# Mutational series of a nanobody against a mycobacterial anti-sigma factor antagonist

The target was an anti-sigma factor antagonist from Mycobacteriaceae.

Target sequence: MSAPDSITATVTDHDGVAVLSIGGEIDLVTAPALEEAIGAVVAENPTALVIDLSGVEFLGSVGLKILAATYEKLGSSAEFGVVARGPATRRPIHLTGLDKTFPLYPTLDDALTGVRDDRLNR

Starting nanobody, numbered sequentially rather than by an antibody scheme: EVQLVESGGGVVQPGGSLRLSCAASGFIFSLSNMSWVRQAPGKGPEWVSSIIALIDYTMYADSVKGRFTISRDNSKNTLYLQMNSLRPEDTALYYCAKDISRPRNLARSSQGTLVTVSS

Predicted complex (target, then binder):
């Protein structure tokens, strides 16, 4: 099911890093659309994935589970990072401790630098 | 202050099972994320499994998925790892860790319990 107007998902490539940019609210209603978008990107077997949450206005527990599942699915095969700065995204990720599992970056530029550095050090 | 004491390791034949325990103290166990990590002889630490307390979510390394189960009992401040269908490559020192860390940043803060899988 495609997300209602409350979630958008755009995939771009930045010199070998897949970037999935999400906008809107991530909750039980929109979670399937987010899972579908992530699944499509992961199916391309990227060596690095950044999920950019800069446009996300609400990140519910289902969204946190989806981020954790994405990290788990990628495992050692790809570097993974998340762009989150505002209180709607950074705070819930921090409260769960997931920022100790995958890195958070305040901007996409920081995330691209970070994932490329991590990929080179594999 | 934080103390983690592992137990339940031993020698087992391939295909066998073991249940590891990690007794925790010095922090609020029910609110803390916990991980199992293993270190094979001559190798670096390898993340095995984690539980994320706030969202009640469990994660596993590909090498153990379907064979190992992480769980916990908050009333006993104890973390568990049920290991089934054990293989020789599961031989390692197993230890628990407070919080979730990226695999390459894992640091041991306890003694661990040795698991040896051999025929």
């Amino acid at each position: 099911m495609s997300a209602p107007d409350s979630i958008t998902a755009t995939v771009t490539d930045h010199d070998g890093v897949a970037v999935l940019s999400i906008g809107g609210e991530i909750d039980l209603v929109t979670a399937p659309a987010l899972e579908e978008a992530i699944g499509a990107v992961v199916a391309e077997n990227p060596t690095a994935l950044v999920i950019d949450l800069s446009g996300v206005e609400f990140l519910g527990s289902v969204g946190l589970k989806i981020l954790a599942a994405t990290y788990e699915k990628l495992g050692s095969s790809a570097e993974f990072g998340v762009v989150a700065r505002g209180p709607a995204t950074r705070r819930p990720i921090h409260l769960t401790g997931l920022d100790k599992t995958f890195p958070l970056y305040p901007t996409l530029d920081d995330a691209l630098t970070g994932v490329r550095d991590d990929r080179l050090n594999r | 202050e934080v103390q983690l004491v592992e137990s339940g390791g031993g020698v087992v034949q391939p295909g066998g099972s073991l249940r590891l325990s990690c007794a925790a103290s010095g922090f609020i166990f029910s609110l803390s994320n916990m991980s199992w990590v293993r270190q094979a002889p001559g190798k670096g630490p390898e993340w095995v499994s984690s539980i994320i307390a706030l969202i009640d979510y469990t994660m596993y390394a590909d090498s153990v998925k379907g064979r190992f189960t992480i769980s916990r009992d908050n009333s006993k401040n104890t973390l568990y790892l049920q290991m089934n269908s054990l293989r020789p490559e599961d031989t390692a020192l197993y230890y628990c860790a407070k919080d979730i860390s990226r695999p390459r940043n894992l640091a041991r803060s306890s003694q661990g319990t040795l698991v040896t899988v051999s025929s």

All structures and binding outcomes described here were computational predictions, not measurements.

## 1. Y57D

Binder Y57 lay against target K65, A68 and A69 and hydrogen-bonded to E72. Y57D was predicted to impair binding severely, and the starting design remained the running best. No reliable complex emerged, probably because aspartate removed the ring's packing and brought negative charge near target E72.

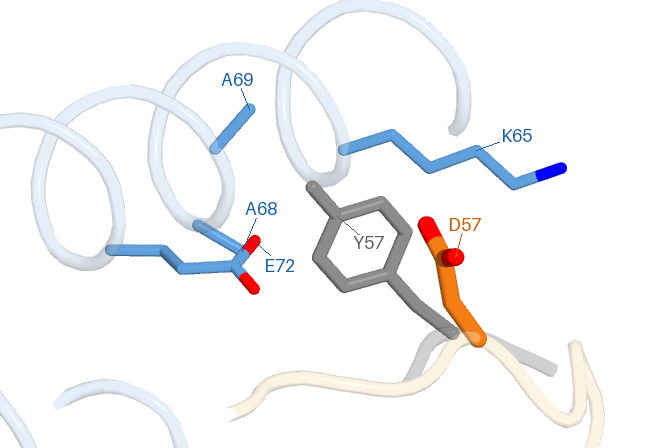
Y57D overlaid on the earlier pose, with the old side chain gray, the new one orange and target K65, A68, A69 and E72 blue. Only one of the repeated predictions is pictured each time, with dashes for its possible hydrogen bonds; the text goes by what most predictions agree on, which may be fewer bonds.

## 2. I55V and R102L

Binder I55 packed against target L64 and K65, while binder R102 made a backbone hydrogen bond with target K100, touched P103 and paired with D118. The predicted effect of I55V with R102L was strongly negative. The binder could not be placed with confidence, and neither mutation could be blamed alone.

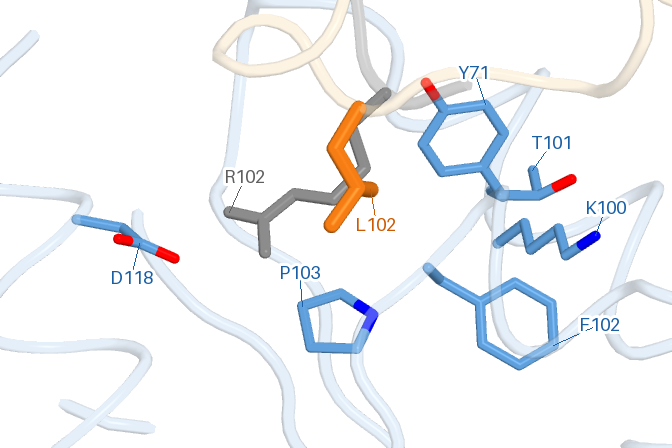
R102L with target Y71, K100, T101, F102, P103 and D118.

## 3. I100V and S101V

Binder I100 contacted target T101, and binder S101 grazed target K100. With valine at both positions, predicted binding was essentially unchanged, and the mutations were not kept. V100 had no stable partner and V101 still only brushed target K100, suggesting that the isoleucine contact contributed little.

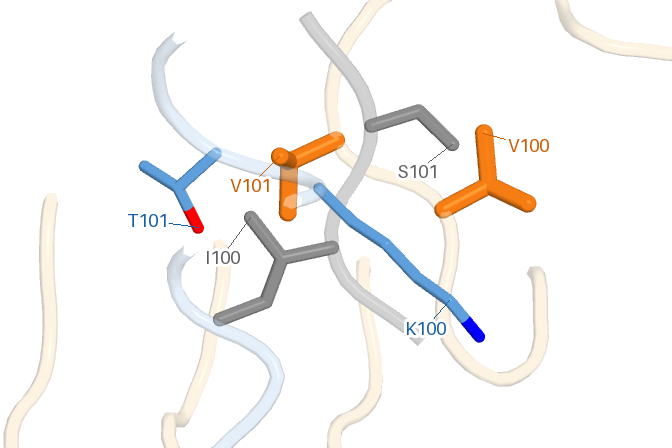
I100V and S101V with target K100 and T101.

## 4. P103R

Binder P103 had no persistent contact with the target. P103R was predicted to improve binding and became the running best. The arginine formed a salt bridge with target E79, and binder M59 gained packing against target Y71. Charge pairing may have helped, as may freeing the loop from proline's constraint.

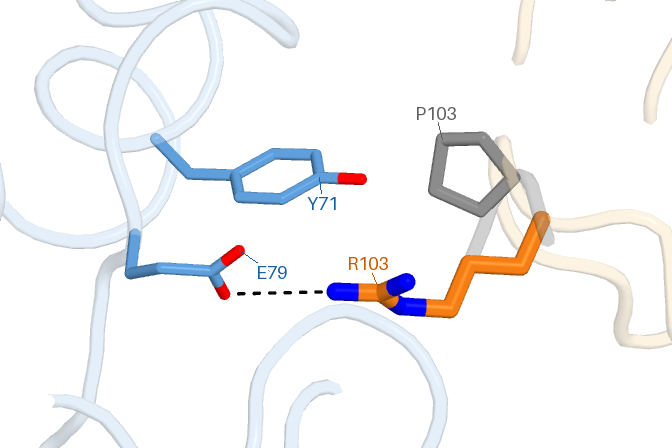
P103R with target Y71 and E79.

## 5. M59R

Binder M59 rested on target Y71 and E72. M59R scored far below the running best and gave no dependable pose. Although target E72 was acidic, this helical surface may have needed methionine's nonpolar packing more than a complementary charge.

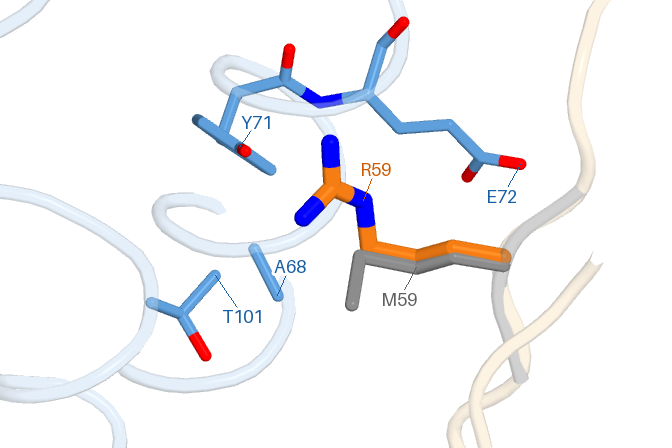
M59R overlaid on the earlier pose, with target A68, Y71, E72 and T101.

## 6. M59N

M59N replaced the same methionine, which contacted target Y71 and E72. Predicted binding was greatly reduced, and the binder's placement was uncertain. With both a long charged residue and a short polar one disfavored, hydrophobic character appeared important here.

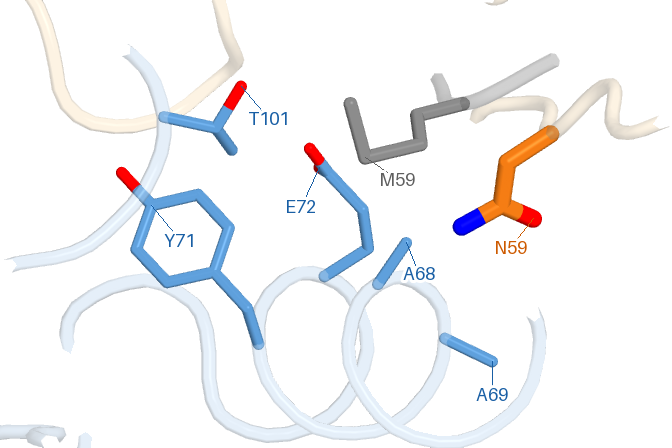
M59N with target A68, A69, Y71, E72 and T101.

## 7. L31T and R102L

Binder L31 had no stable target contact, and R102 now lay against target Y71 and G75. The variant carrying L31T and R102L was predicted to bind much better and became the running best, retaining P103R.

T31 also lacked a partner, while L102 packed against target T101 and made a backbone hydrogen bond with K100. Binder I52, I55 and M59 gained contacts with target T96, S61 and T101, respectively, and binder D99 lost its salt bridge to target K100. Leucine may have seated the loop better, although its effect was not separated from that of L31T.

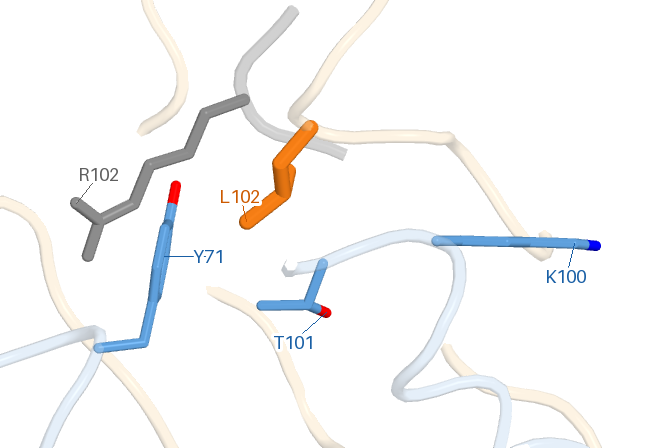
R102L with target Y71, K100 and T101, the old binder overlaid on the new pose.

## 8. S101E and R103G

Binder S101 hydrogen-bonded to the backbone of target K100. Binder R103 now bonded to the backbone of target D99 and lay across T101, F102 and P103. S101E with R103G was predicted to impair binding. E101 packed against target K100, but G103 made no lasting contact, so losing the arginine's broad coverage was a plausible cause.

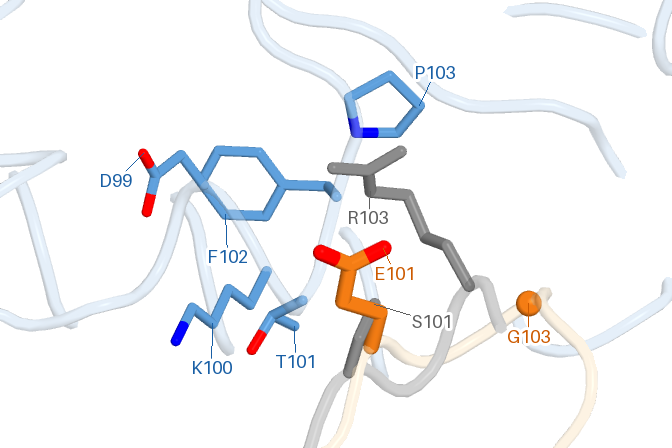
R103G and S101E with target residues D99 to P103.

## 9. L54Y

Binder L54 touched target L95 and T96. The predicted effect of L54Y was strongly negative. Tyrosine kept only the T96 contact, binder I52 and I55 each lost a partner, and L102 lost its backbone bond to target K100. The larger ring probably fitted poorly and disturbed the wider interface.

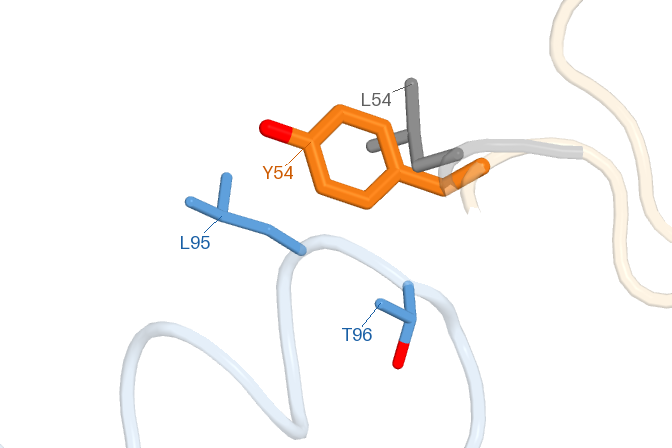
L54Y with target L95 and T96.

## 10. D99P and R103L

Binder D99 only skimmed target K100, whereas R103 engaged target D99 and T101 to P103. D99P with R103L scored far below the running best. P99 remained peripheral, while L103 packed against target Y71 and T101 and took over the backbone bond to K100 from binder L102. This suggested an unfavorable loop rearrangement, which either mutation could have caused.

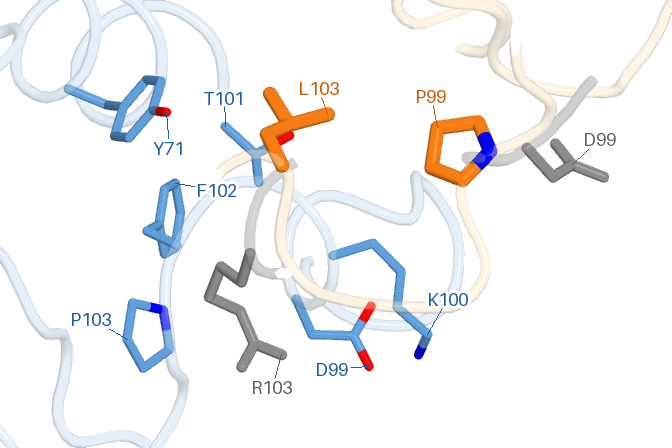
R103L and D99P with target Y71 and D99 to P103.

## 11. L102Y and R103S

Binder L102 contacted target K100 and T101, and binder R103 reached target D99 and T101 to P103. With L102Y and R103S, predicted binding was sharply reduced. Y102 kept the backbone bond and covered target Y71 and T101 to P103, but S103 had no steady partner. Extra packing from position 102 apparently could not replace a large side chain at 103.

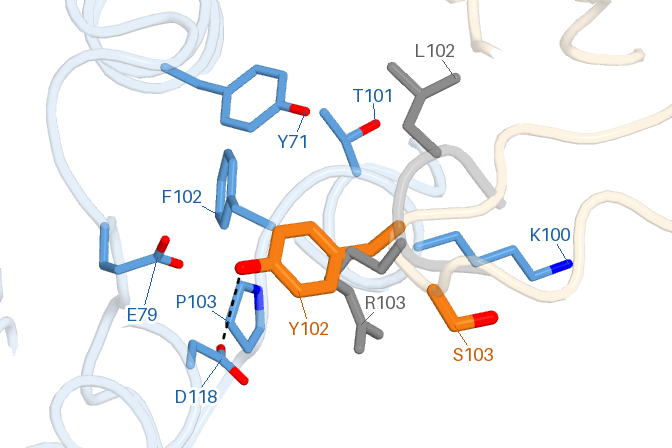
L102Y and R103S with target Y71, E79, K100 to P103 and D118.

## 12. I52V

Binder I52 packed against target T96 and L98. I52V was predicted to bind much worse. Valine reached only L98, and binder I55 and R103 also lost packing, although binder D99 regained its salt bridge with target K100. Shortening the side chain by one carbon may have loosened a close hydrophobic fit.

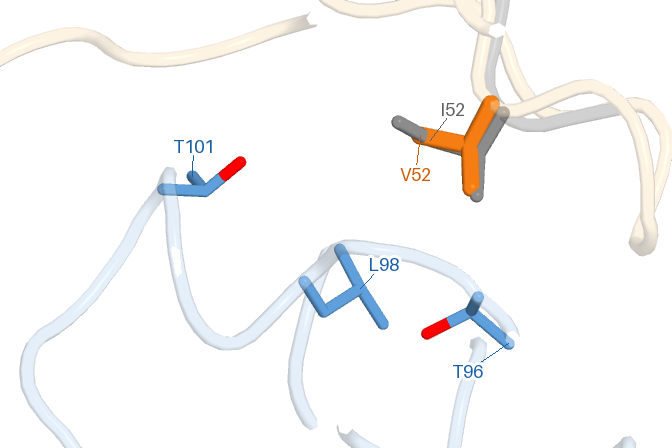
I52V with target T96, L98 and T101.

## 13. Y57L and S101R

Binder Y57 contacted target K65, A68, A69 and E72, and S101 bonded to the backbone of target K100. Y57L with S101R was predicted to impair binding greatly. L57 merely brushed target K65 and A68, R101 found no stable partner, and binder R103 shifted toward target Y71. As in variant 1, losing the tyrosine's ring and hydroxyl was a likely cost, though S101R may have contributed.

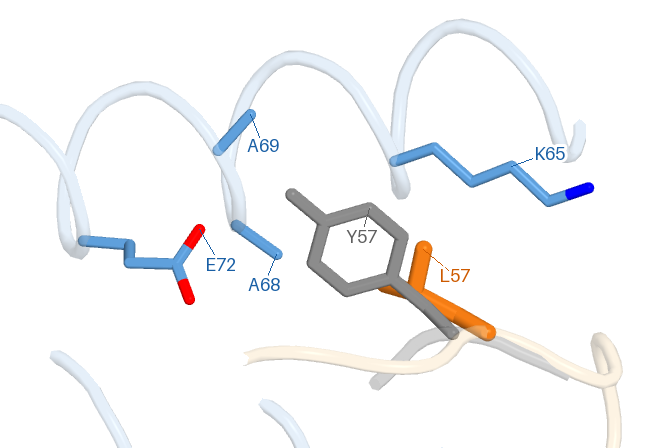
Y57L with target K65, A68, A69 and E72.

## 14. N33H and L102G

Binder N33 hydrogen-bonded to the backbone of target T96, and L102 engaged target K100 and T101. N33H with L102G scored far below the running best. H33 bonded to the backbone of target G97 instead, G102 disengaged, and binder R103 lost some packing. The displaced bond, a more flexible loop or both could have been responsible.

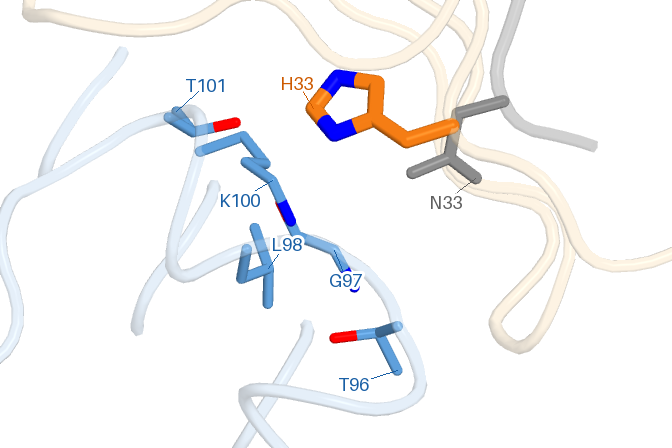
N33H with target T96, G97, L98, K100 and T101.

## 15. S101Y and R103W

Binder S101 and R103 bonded to the target backbone at K100 and D99, respectively, with R103 also covering target T101 to P103. The predicted effect of S101Y with R103W was positive, and this variant became the running best.

Y101 lay against target K100. W103 hydrogen-bonded to the backbone of target D99 and F102 and packed along K100 to P103. Binder W47 gained contact with target Y71, while binder I52 and L54 lost target T96 and L95, respectively. The aromatic pair probably covered this stretch more fully, but neither mutation was tested alone.

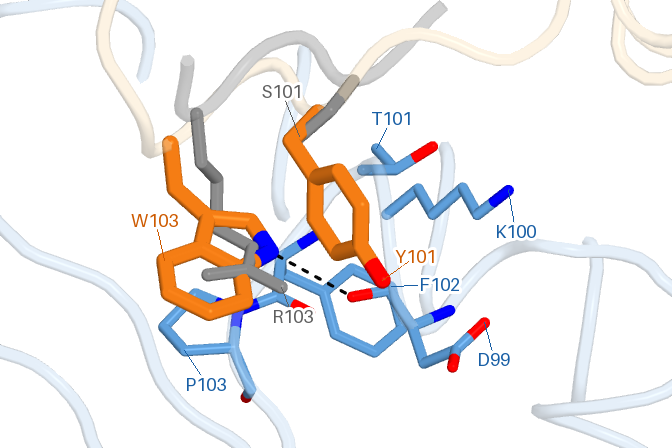
R103W and S101Y with target residues D99 to P103.

## 16. N33I and M59T

Binder N33 bonded to the backbone of target T96, and M59 now packed against target A68, E72 and T101. With N33I and M59T, predicted binding was greatly reduced. I33 touched target G97 and T59 hydrogen-bonded to target E72, but the pose moved, and binder Y60 and L102 lost their backbone hydrogen bonds. Reversing the polarity of both positions probably unseated the binder.

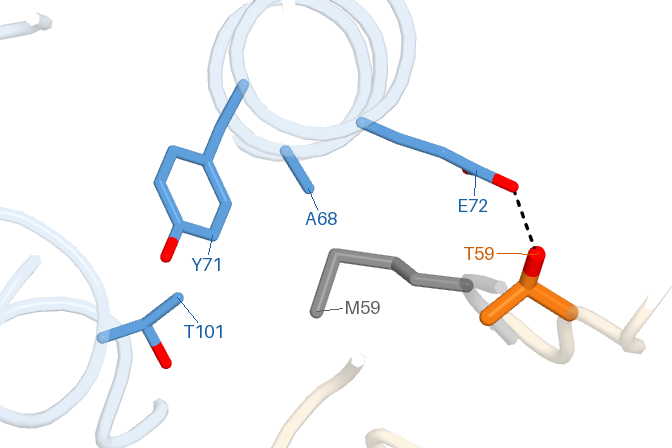
M59T with target A68, Y71, E72 and T101.

## 17. N33W and M59V

N33W and M59V replaced the same binder residues, which contacted target T96, A68, E72 and T101. The variant was predicted to bind far worse and yielded no reliable complex. Tryptophan may have been too bulky beside the target backbone, or valine too short to match methionine's reach.

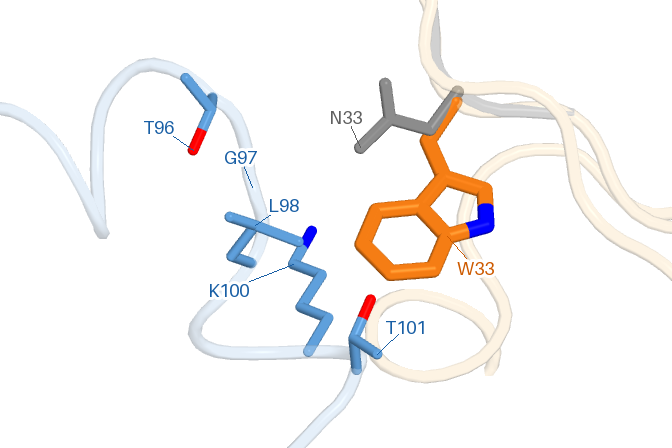
N33W overlaid on the earlier pose, with target T96, G97, L98, K100 and T101.

## 18. I52L and I55D

Binder I52 rested on target L98, and I55 on target L64 and K65. I52L with I55D scored far below the running best. Neither new residue held a contact, the pose shifted, and binder N33 and Y57 lost their hydrogen bonds. Placing a charge against target L64 was probably costly, though altered branching at position 52 may also have mattered.

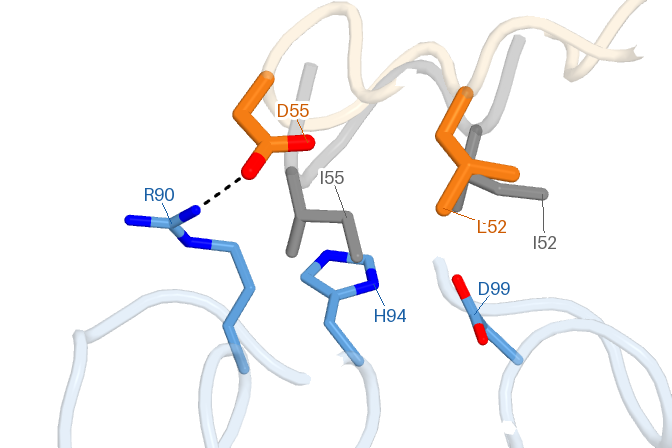
I55D and I52L with target R90, H94 and D99, the old binder overlaid on the new pose.

## Final design and target preferences

Variant 15 was the best overall. It carried L31T, S101Y, R102L and P103W relative to the start and was predicted to bind far better, with a confidently modelled interface.

Final sequence: EVQLVESGGGVVQPGGSLRLSCAASGFIFSTSNMSWVRQAPGKGPEWVSSIIALIDYTMYADSVKGRFTISRDNSKNTLYLQMNSLRPEDTALYYCAKDIYLWRNLARSSQGTLVTVSS

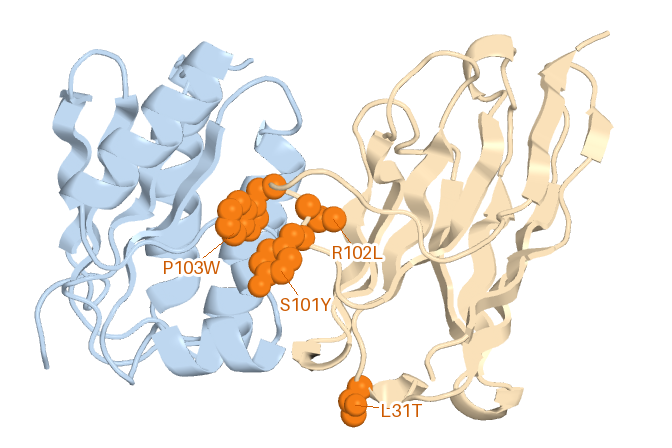
The final complex, with the target pale blue, the binder pale orange and side chains differing from the start as orange spheres.

Along the target helix spanning L64 to E72, the predictions favored hydrophobic I55, the ring and hydroxyl of Y57, and long, nonpolar M59 on the binder. Binder W47 added packing against target Y71, while binder K65 and the Y60 backbone engaged target E72. Around target T96 to L98, they favored a small hydrogen-bonding residue, N33, beside closely fitting aliphatic I52 and L54.

The gains all involved binder positions 101 to 103, facing target D99 to P103. The preferred combination there was tyrosine, leucine and tryptophan, which joined broad packing with hydrogen bonds to the target backbone. The predictions argued against charged or small polar replacements at binder positions 57 and 59, a shorter residue at 52 and a bulkier one at 54. Less directly, paired mutations also argued against replacing N33, placing a charge at 55 or leaving very small residues at 102 or 103.